Variants of a nanobody against a lactose/cellobiose-specific PTS IIB subunit

The surface covered by this nanobody is formed by the end of one helix, the loop that follows it, and the face of a second helix near the C-terminus. Acidic and polar side chains lie there beside a group of hydrophobic ones. The target is the lactose/cellobiose-specific IIB subunit of the phosphotransferase system (PTS) of Anaerofustis. All structures and effects on binding described here come from a computer model and its assessment of the interface, not from measurement.

Target sequence: MITVLVVCGSGVATSTLASEKLKSLCKDENIEIDTYQCKTSDAKARKKMIDPDIIVTTTNMNEEFDIPVINGKALISEVGIKEFKLEFFEAMVKLLGSKSSSVQNG

Starting nanobody: AVQLQASGGGFVQPGGSLRLSCAASGFTFSTATMGWFRQAPGKEREFVSYILKQSGATYYADSVKGRFTISRDNSKNTVYLQMNSLRAEDTATYYCAKGATGRVGWTVEEYDYWGQGTQVTVSS

Computed backbone of the complex, before any changes:
């Protein structure tokens, strides 16, 4: 199970919309995910608490993390959604590769 | 009936290139992850690459990463494998495969239909 931390600037509606869109895109690819949401100011603390596999942001974030950080503004705007899908799922297939060596699928 | 017809194999010198094609029928191509595997004589069938159905994201075995490129054309129901910088160890029968419903990955068990294969021989 891949865990995604969704980081948004302020709105609960924005973070919920981004999270639900991600789940839908992953379902369309037969990839199961867990999502957690937080504000930009909480990203460092939530990353430490949740230990997610990947971060998707809907706002600018200058912090560096030891896991992939993907710009997900397209989840809200729909502008560049095709490019976002490719970038996000390129990361997802790599994560699936690394996890399957130690975790059985069902 | 699901059918996968691989073609484009042949003899090529080391460092050369080939492009394999796999024409698919009998299922909704755009809803299936597609993959390439290969099998050299005396060896087990090994994973080469797959491509996701919606995003087109690709994954490669380490042995071919940077040299091979998988792609798909949903309008032609066809998946391709562009093989560059070929080496003697790439010699094998190459099989295209359709991902099983609800599955994605690099093992043979994650694929439910297979093509007949096309031979690629890399030799001086």
């Amino acid at each position: 199970m891949i865990t995604v931390l969704v980081v948004c600037g302020s709105g609960v509606a924005t973070s919920t919309l981004a999270s639900e869109k991600l789940k839908s895109l992953c379902k369309d690819e037969n990839i199961e995910i867990d999502t957690y949401q937080c504000k930009t100011s909480d990203a460092k603390a939530r990353k430490k608490m949740i230990d997610p596999d990947i971060i998707v942001t809907t706002t600018n974030m200058n912090e560096e993390f030891d896991i992939p950080v993907i710009n997900g503004k397209a989840l809200i705007s729909e502008v560049g959604i095709k490019e976002f899908k490719l970038e996000f799922f390129e990361a997802m297939v790599k994560l699936l590769g690394s996890k399957s060596s130690s975790v059985q699928n069902g | 009936a699901v059918q996968l017809q691989a073609s484009g194999g042949g003899f090529v010198q080391p460092g050369g290139s080939l492009r394999l094609s796999c024409a698919a029928s009998g299922f909704t191509f755009s809803t299936a992850t597609m993959g390439w595997f290969r099998q050299a004589p005396g060896k087990e069938r090994e994973f080469v690459s797959y491509i996701l159905k919606q995003s087109g994201a690709t994954y490669y075995a380490d042995s071919v990463k940077g040299r091979f490129t998988i792609s798909r054309d949903n309008s032609k129901n066809t998946v391709y494998l562009q093989m560059n910088s070929l080496r003697a160890e790439d010699t094998a029968t190459y099989y295209c495969a359709k991902g099983a419903t609800g599955r994605v990955g690099w093992t043979v068990e994650e694929y439910d239909y297979w093509g007949q294969g096309t031979q690629v021989t890399v030799s001086s």

Residues are numbered sequentially along each chain, not by an antibody scheme, and target residues are always identified as such. In the starting model, the binder's CDR2 does most of the touching. Y50, L52, A57 and Y59 lie along the helix bearing target F89 and V93, while K53, Q54 and S55 gather around target E29. From CDR3, W106 rests on target L96 and G97. Each step alters the baseline, meaning the best design so far, and is compared with it.

1. L52F and Q54Y together give a far poorer predicted binder. In the baseline, L52 fits among target E29, F89 and V93, and Q54 lies against target D28 and E29, with a backbone hydrogen bond to the latter. The variant cannot be placed reliably on the target, so its contacts are unknown. An aromatic ring may be too bulky for the leucine's space, but the effects of the two changes cannot be separated. Neither is kept.

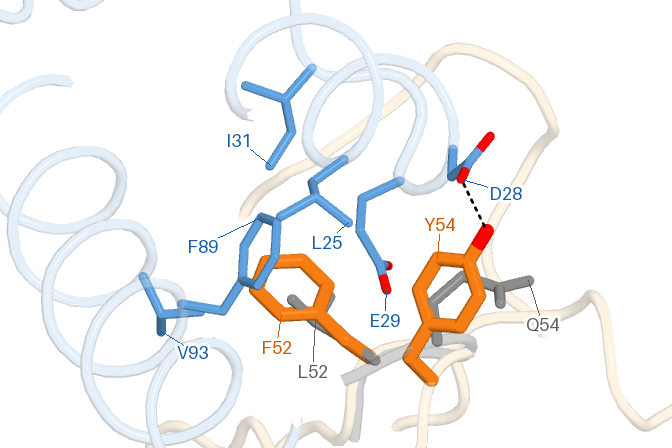
L52F and Q54Y near target D28, E29, F89 and V93, with old side chains in gray, new ones in orange and target residues in blue. In every panel, a dashed line is a polar contact in that particular model; some don't hold up in repeat predictions, and the text doesn't count them.

2. S55N is predicted to weaken binding greatly. S55 hydrogen-bonds to target E29 through both its backbone and its hydroxyl group, and sits against target K85 and F89. With asparagine, the model finds no dependable binding arrangement. A serine holds its hydroxyl close enough to the backbone for both to meet one carboxylate, and the longer amide probably cannot reproduce that geometry. Serine stays.

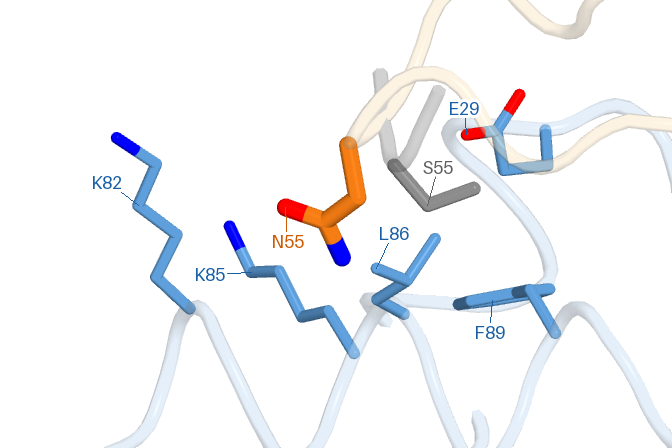
S55N, laid onto the baseline's pose, with target E29, K85, L86 and F89.

3. With L52W and T58K, the design ranks far lower. L52 is central to the interface, whereas T58 only grazes target E90 and V93. The variant yields no trustworthy complex to inspect. Crowding by the large indole is a plausible cause, consistent with step 1, although the lysine may contribute. The starting design remains the baseline.

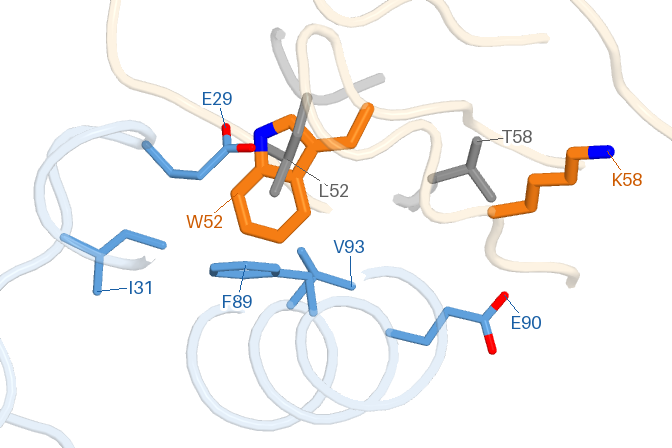
L52W and T58K with target E29, I31, F89, E90 and V93.

4. W106I outperforms the baseline in silico. The tryptophan leans on target L96 and G97, while the isoleucine makes no persistent contact in this model, so the contacts do not explain the gain. One possibility is that CDR3 settles more easily without a large ring to accommodate. W106I is carried forward.

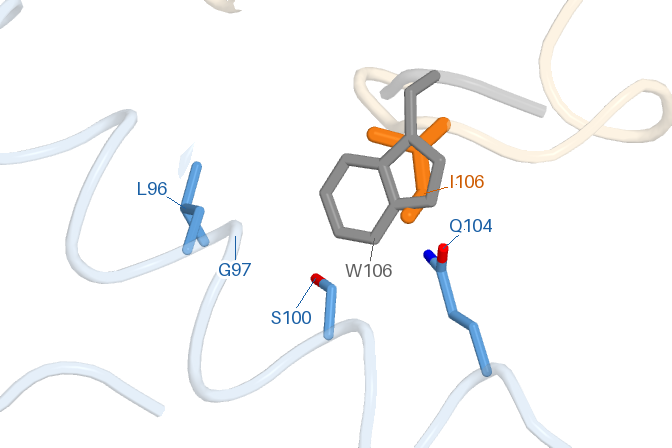
W106I with target L96, G97, S100 and Q104.

5. The pair A57V and G102R is predicted to improve binding. Alanine at 57 reaches target F89 and E90, and valine extends that contact to target L86 and V93. Position 102 only brushes target N30, before and after. Elsewhere, T101 gains a backbone hydrogen bond to target N30, and V104 settles against target N30 and I31. K53 loses a hydrogen bond to the backbone of target D28, and S55 parts from target K85. Fuller coverage of the hydrophobic helix face by valine is a reasonable explanation, but neither change is tested alone here. Both enter the baseline.

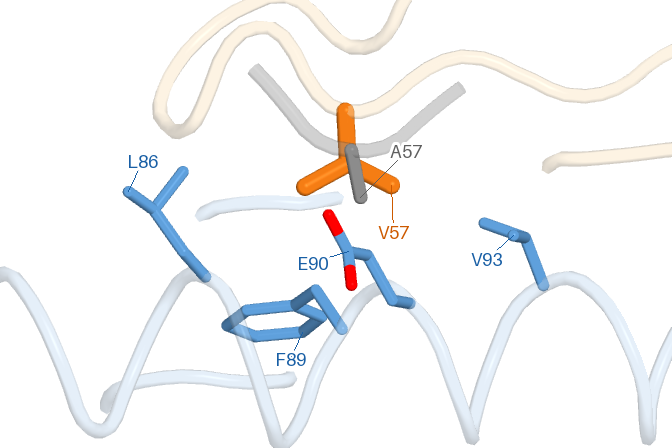
A57V with target L86, F89, E90 and V93.

6. Q54I leaves predicted binding about the same. Like glutamine, isoleucine lies against target D28 and E29 and makes the backbone hydrogen bond to the latter. Since a polar and a hydrophobic side chain serve about equally, this position appears to work mainly through its backbone. The baseline keeps Q54.

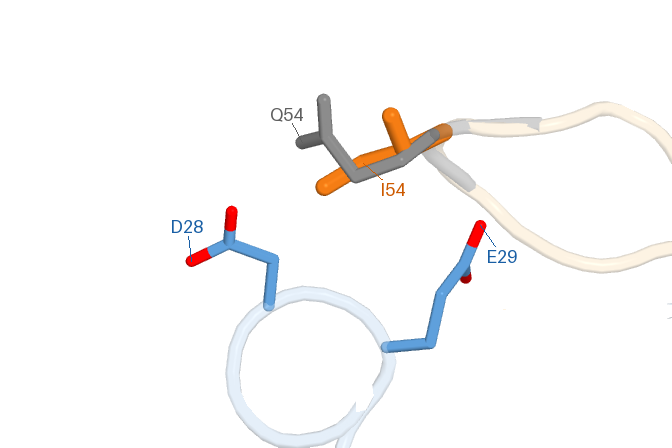
Q54I with target D28 and E29.

7. Y59D underperforms in silico by a wide margin. The tyrosine spreads across target V93, K94 and G97, where the glycine's lack of a side chain leaves room for a flat ring. The aspartate variant has no reliably modelled position on the target. It probably suffers both from losing that broad contact and from bringing a negative charge to a largely nonpolar spot. The change is dropped.

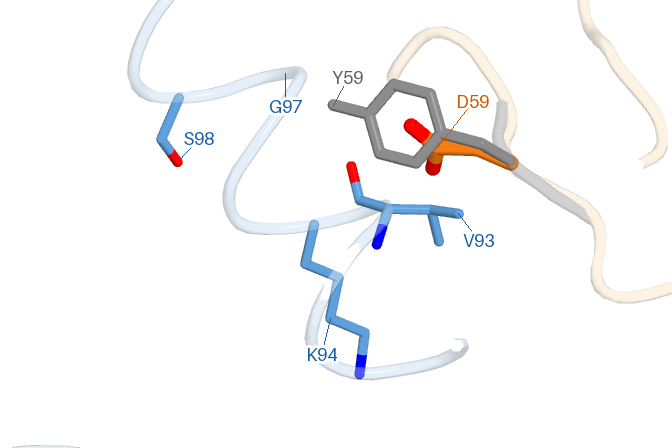
Y59D with target V93, K94, G97 and S98.

8. K53P is predicted to strengthen binding greatly. Proline stays in contact with target E29 but, having no amide hydrogen, gives up the lysine's backbone hydrogen bond to it. In CDR1, the T31 backbone and the T33 side chain now hydrogen-bond to target N30, while the bond from T101 disappears. Y59 loses touch with target K94, and R102 comes near the like charge of target K27. The likely advantage is that proline restricts the CDR2 backbone to a shape that also seats neighbouring CDR1 well. K53P joins the baseline.

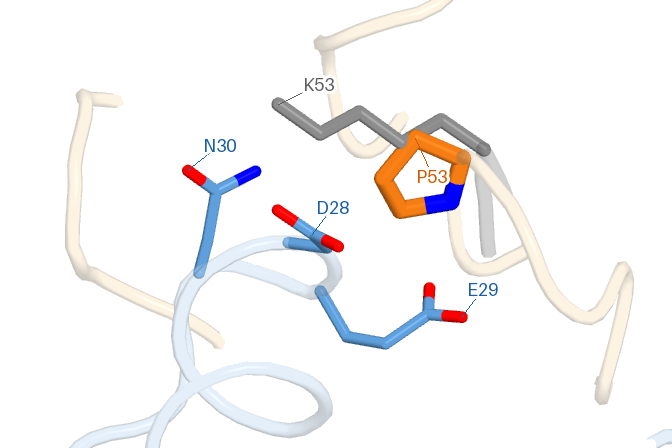
K53P with target D28, E29 and N30.

9. T33Y ranks far below the baseline. The threonine's hydrogen bond to target N30 is lost, and the tyrosine hardly meets that residue. The backbones of T31 and R103 also lose their bonds to target N30. A new one from the A100 backbone does not compensate, nor does the separation of R102 from target K27. Tyrosine presumably carries its hydroxyl too far out and disturbs the fit around the target loop. T33 is retained.

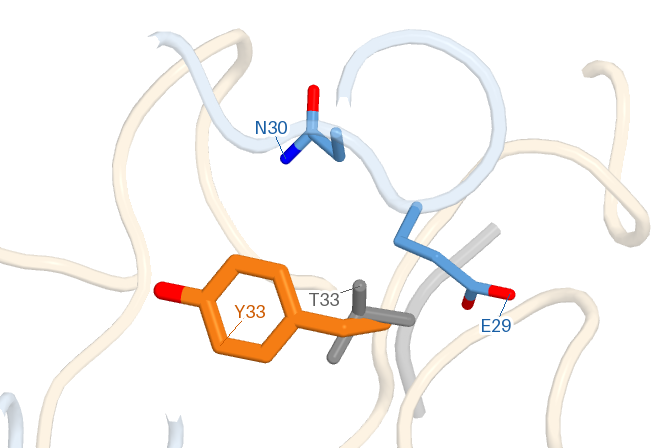
T33Y with target E29 and N30.

10. I106S performs about level with the baseline in silico. In the current baseline, I106 rests against target S100, whereas serine makes no lasting contact. That contact at the rim of the site therefore seems to be worth little. The result also suggests that step 4 owes more to removing tryptophan than to adding isoleucine. I106 stays.

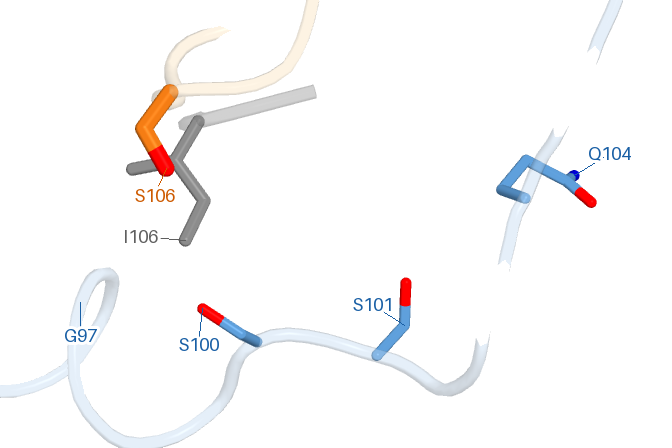
I106S with target G97, S100, S101 and Q104.

11. Combining A32L with V57G is predicted to impair binding severely. Position 32 has only marginal contact with target N30 as either residue. Glycine at 57 gives up the valine's fit against target L86, F89 and E90 and scarcely reaches target V93. The hydrogen bonds from T33 and R103 to target N30 also vanish. Uncovering the hydrophobic patch is a likely cost, but the larger residue at 32 could disturb CDR1 as well. Both changes are set aside.

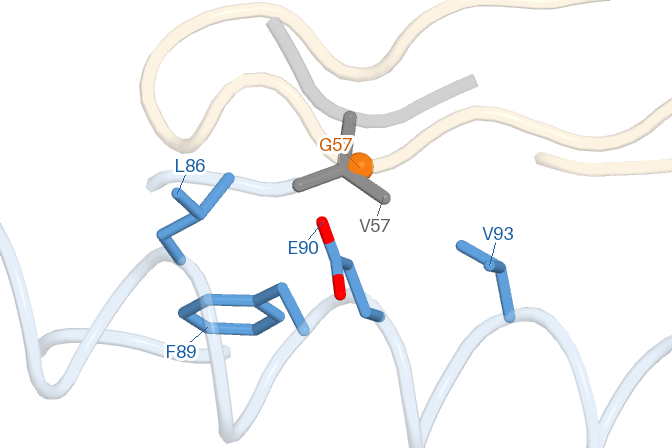
V57G with target L86, F89, E90 and V93.

12. Y50L with I106N makes a much poorer predicted binder. Y50 presses on target V93, whereas leucine only skims target V93 and L96. Asparagine at 106 leaves target S100 and makes faint contact with target L96 and G97. The disturbance spreads: T33 loses its bond to target N30, L52 its contact with target E29, and Q54 its contact with target D28. In exchange, Y59 regains target K94, and R102 forms a backbone-to-backbone bond with target N30. Because position 106 tolerates serine, Y50L is the likelier cause, though it is not isolated. The baseline stands.

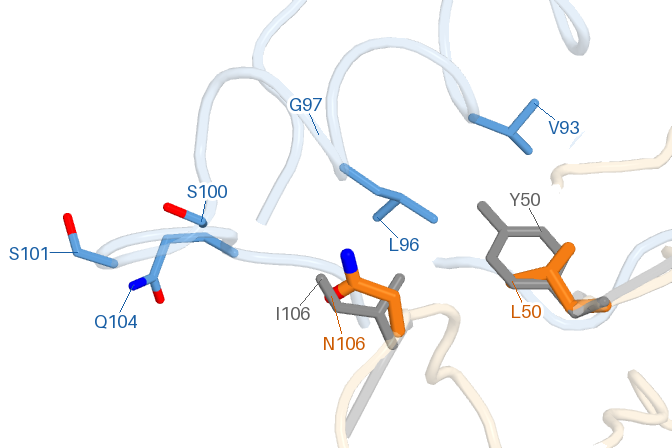
Y50L and I106N with target V93, L96, G97 and S100.

13. V57L ranks much lower. Although larger, leucine covers less of the helix, keeping target F89 and E90 but losing target L86 and V93. L52 also comes away from target F89, and T31 loses its backbone bond to target N30. New contacts from P53 and A100 to target N30, and from R102 to target K27, do not make up the difference. The site appears to need valine's compact, branched shape as well as its hydrophobicity. Valine is kept.

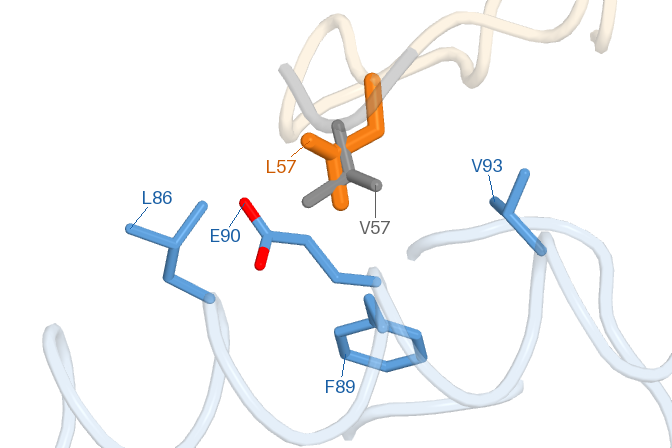
V57L with target L86, F89, E90 and V93.

14. R102K and I106L together produce no clear change in predicted binding. Lysine preserves the arginine's salt bridge with target E32 and its backbone hydrogen bond to target N30. It also lies against target E32 and avoids the close approach to target K27. Leucine at 106 meets target S100 as isoleucine does. Both changes conserve side-chain character and the main contacts, which probably explains the even result. Neither is adopted.

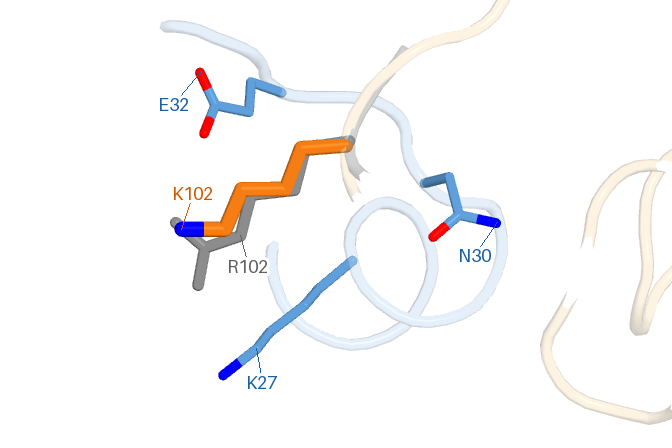
R102K with target K27, N30 and E32.

15. L52H is predicted to weaken binding sharply. The leucine lies between target E29, F89 and V93, and with histidine the model settles on no convincing complex. This change isolates position 52, unlike steps 1 and 3. All the replacements tried there are flat rings, polar or not, which suggests that the space suits an aliphatic side chain of leucine's shape. L52 remains.

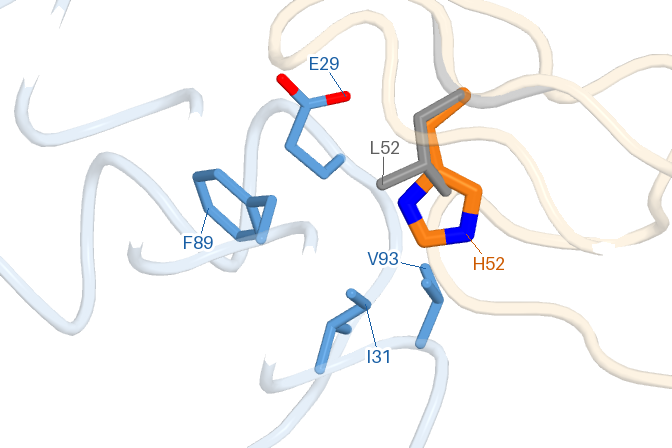
L52H, laid onto the baseline's pose, with target E29, I31, F89 and V93.

16. P53G heavily underperforms the baseline in silico. Glycine restores the backbone hydrogen bond to target E29 but lacks the proline ring's contact with it, and T33 loses its bond to target N30. Lysine and glycine both make that backbone bond, yet both rank far below proline. Restraint of the loop thus seems to matter more here than the hydrogen bond. Proline stays.

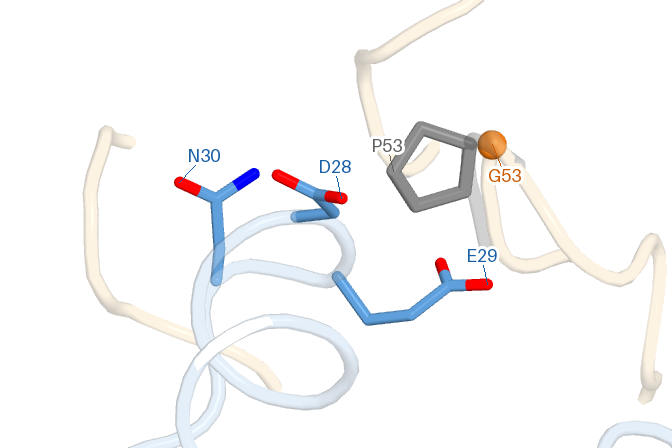
P53G with target D28, E29 and N30.

The best design overall is the one reached in step 8, carrying K53P, A57V, G102R and W106I. It ranks far higher than the start, and its interface is modelled with confidence.

Final nanobody: AVQLQASGGGFVQPGGSLRLSCAASGFTFSTATMGWFRQAPGKEREFVSYILPQSGVTYYADSVKGRFTISRDNSKNTVYLQMNSLRAEDTATYYCAKGATRRVGITVEEYDYWGQGTQVTVSS

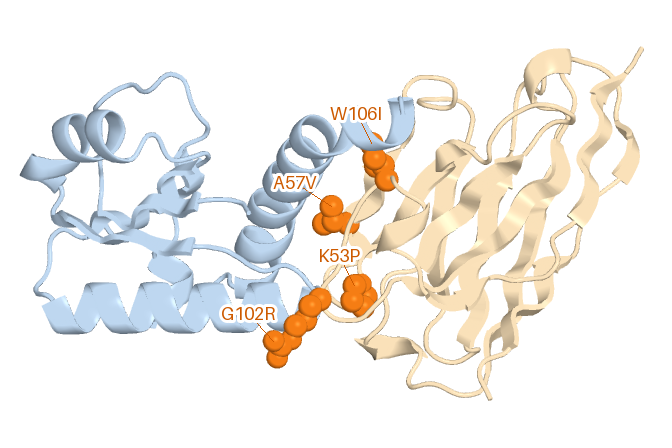
The whole final complex, with the target in pale blue, the binder in pale orange and the side chains that differ from the start as orange spheres.

On the helix bearing target F89 and V93, the predictions favor a closely fitted hydrophobic surface from CDR2: leucine at binder position 52, valine at 57, tyrosine at 59 and probably tyrosine at 50. They disfavor rings at 52, aspartate at 59, and leucine or probably glycine at 57.

Around target E29 and N30, they favor short hydroxyl side chains and well-placed backbone groups. S55 and T33 supply the hydroxyls, and proline at 53 appears to hold the arrangement in shape. The longer side chains tried at 55 and 33, and a flexible glycine at 53, are all predicted to be costly.

The edges allow more freedom. Binder position 54 accepts glutamine or isoleucine, and 102 accepts arginine or lysine opposite target E32. Position 106 accepts isoleucine, leucine or serine, with tryptophan less favored. Overall, the predictions favor a binder that matches side-chain shape at the hydrophobic centre and preserves the hydrogen bonds to target E29 and N30, without added bulk at either place.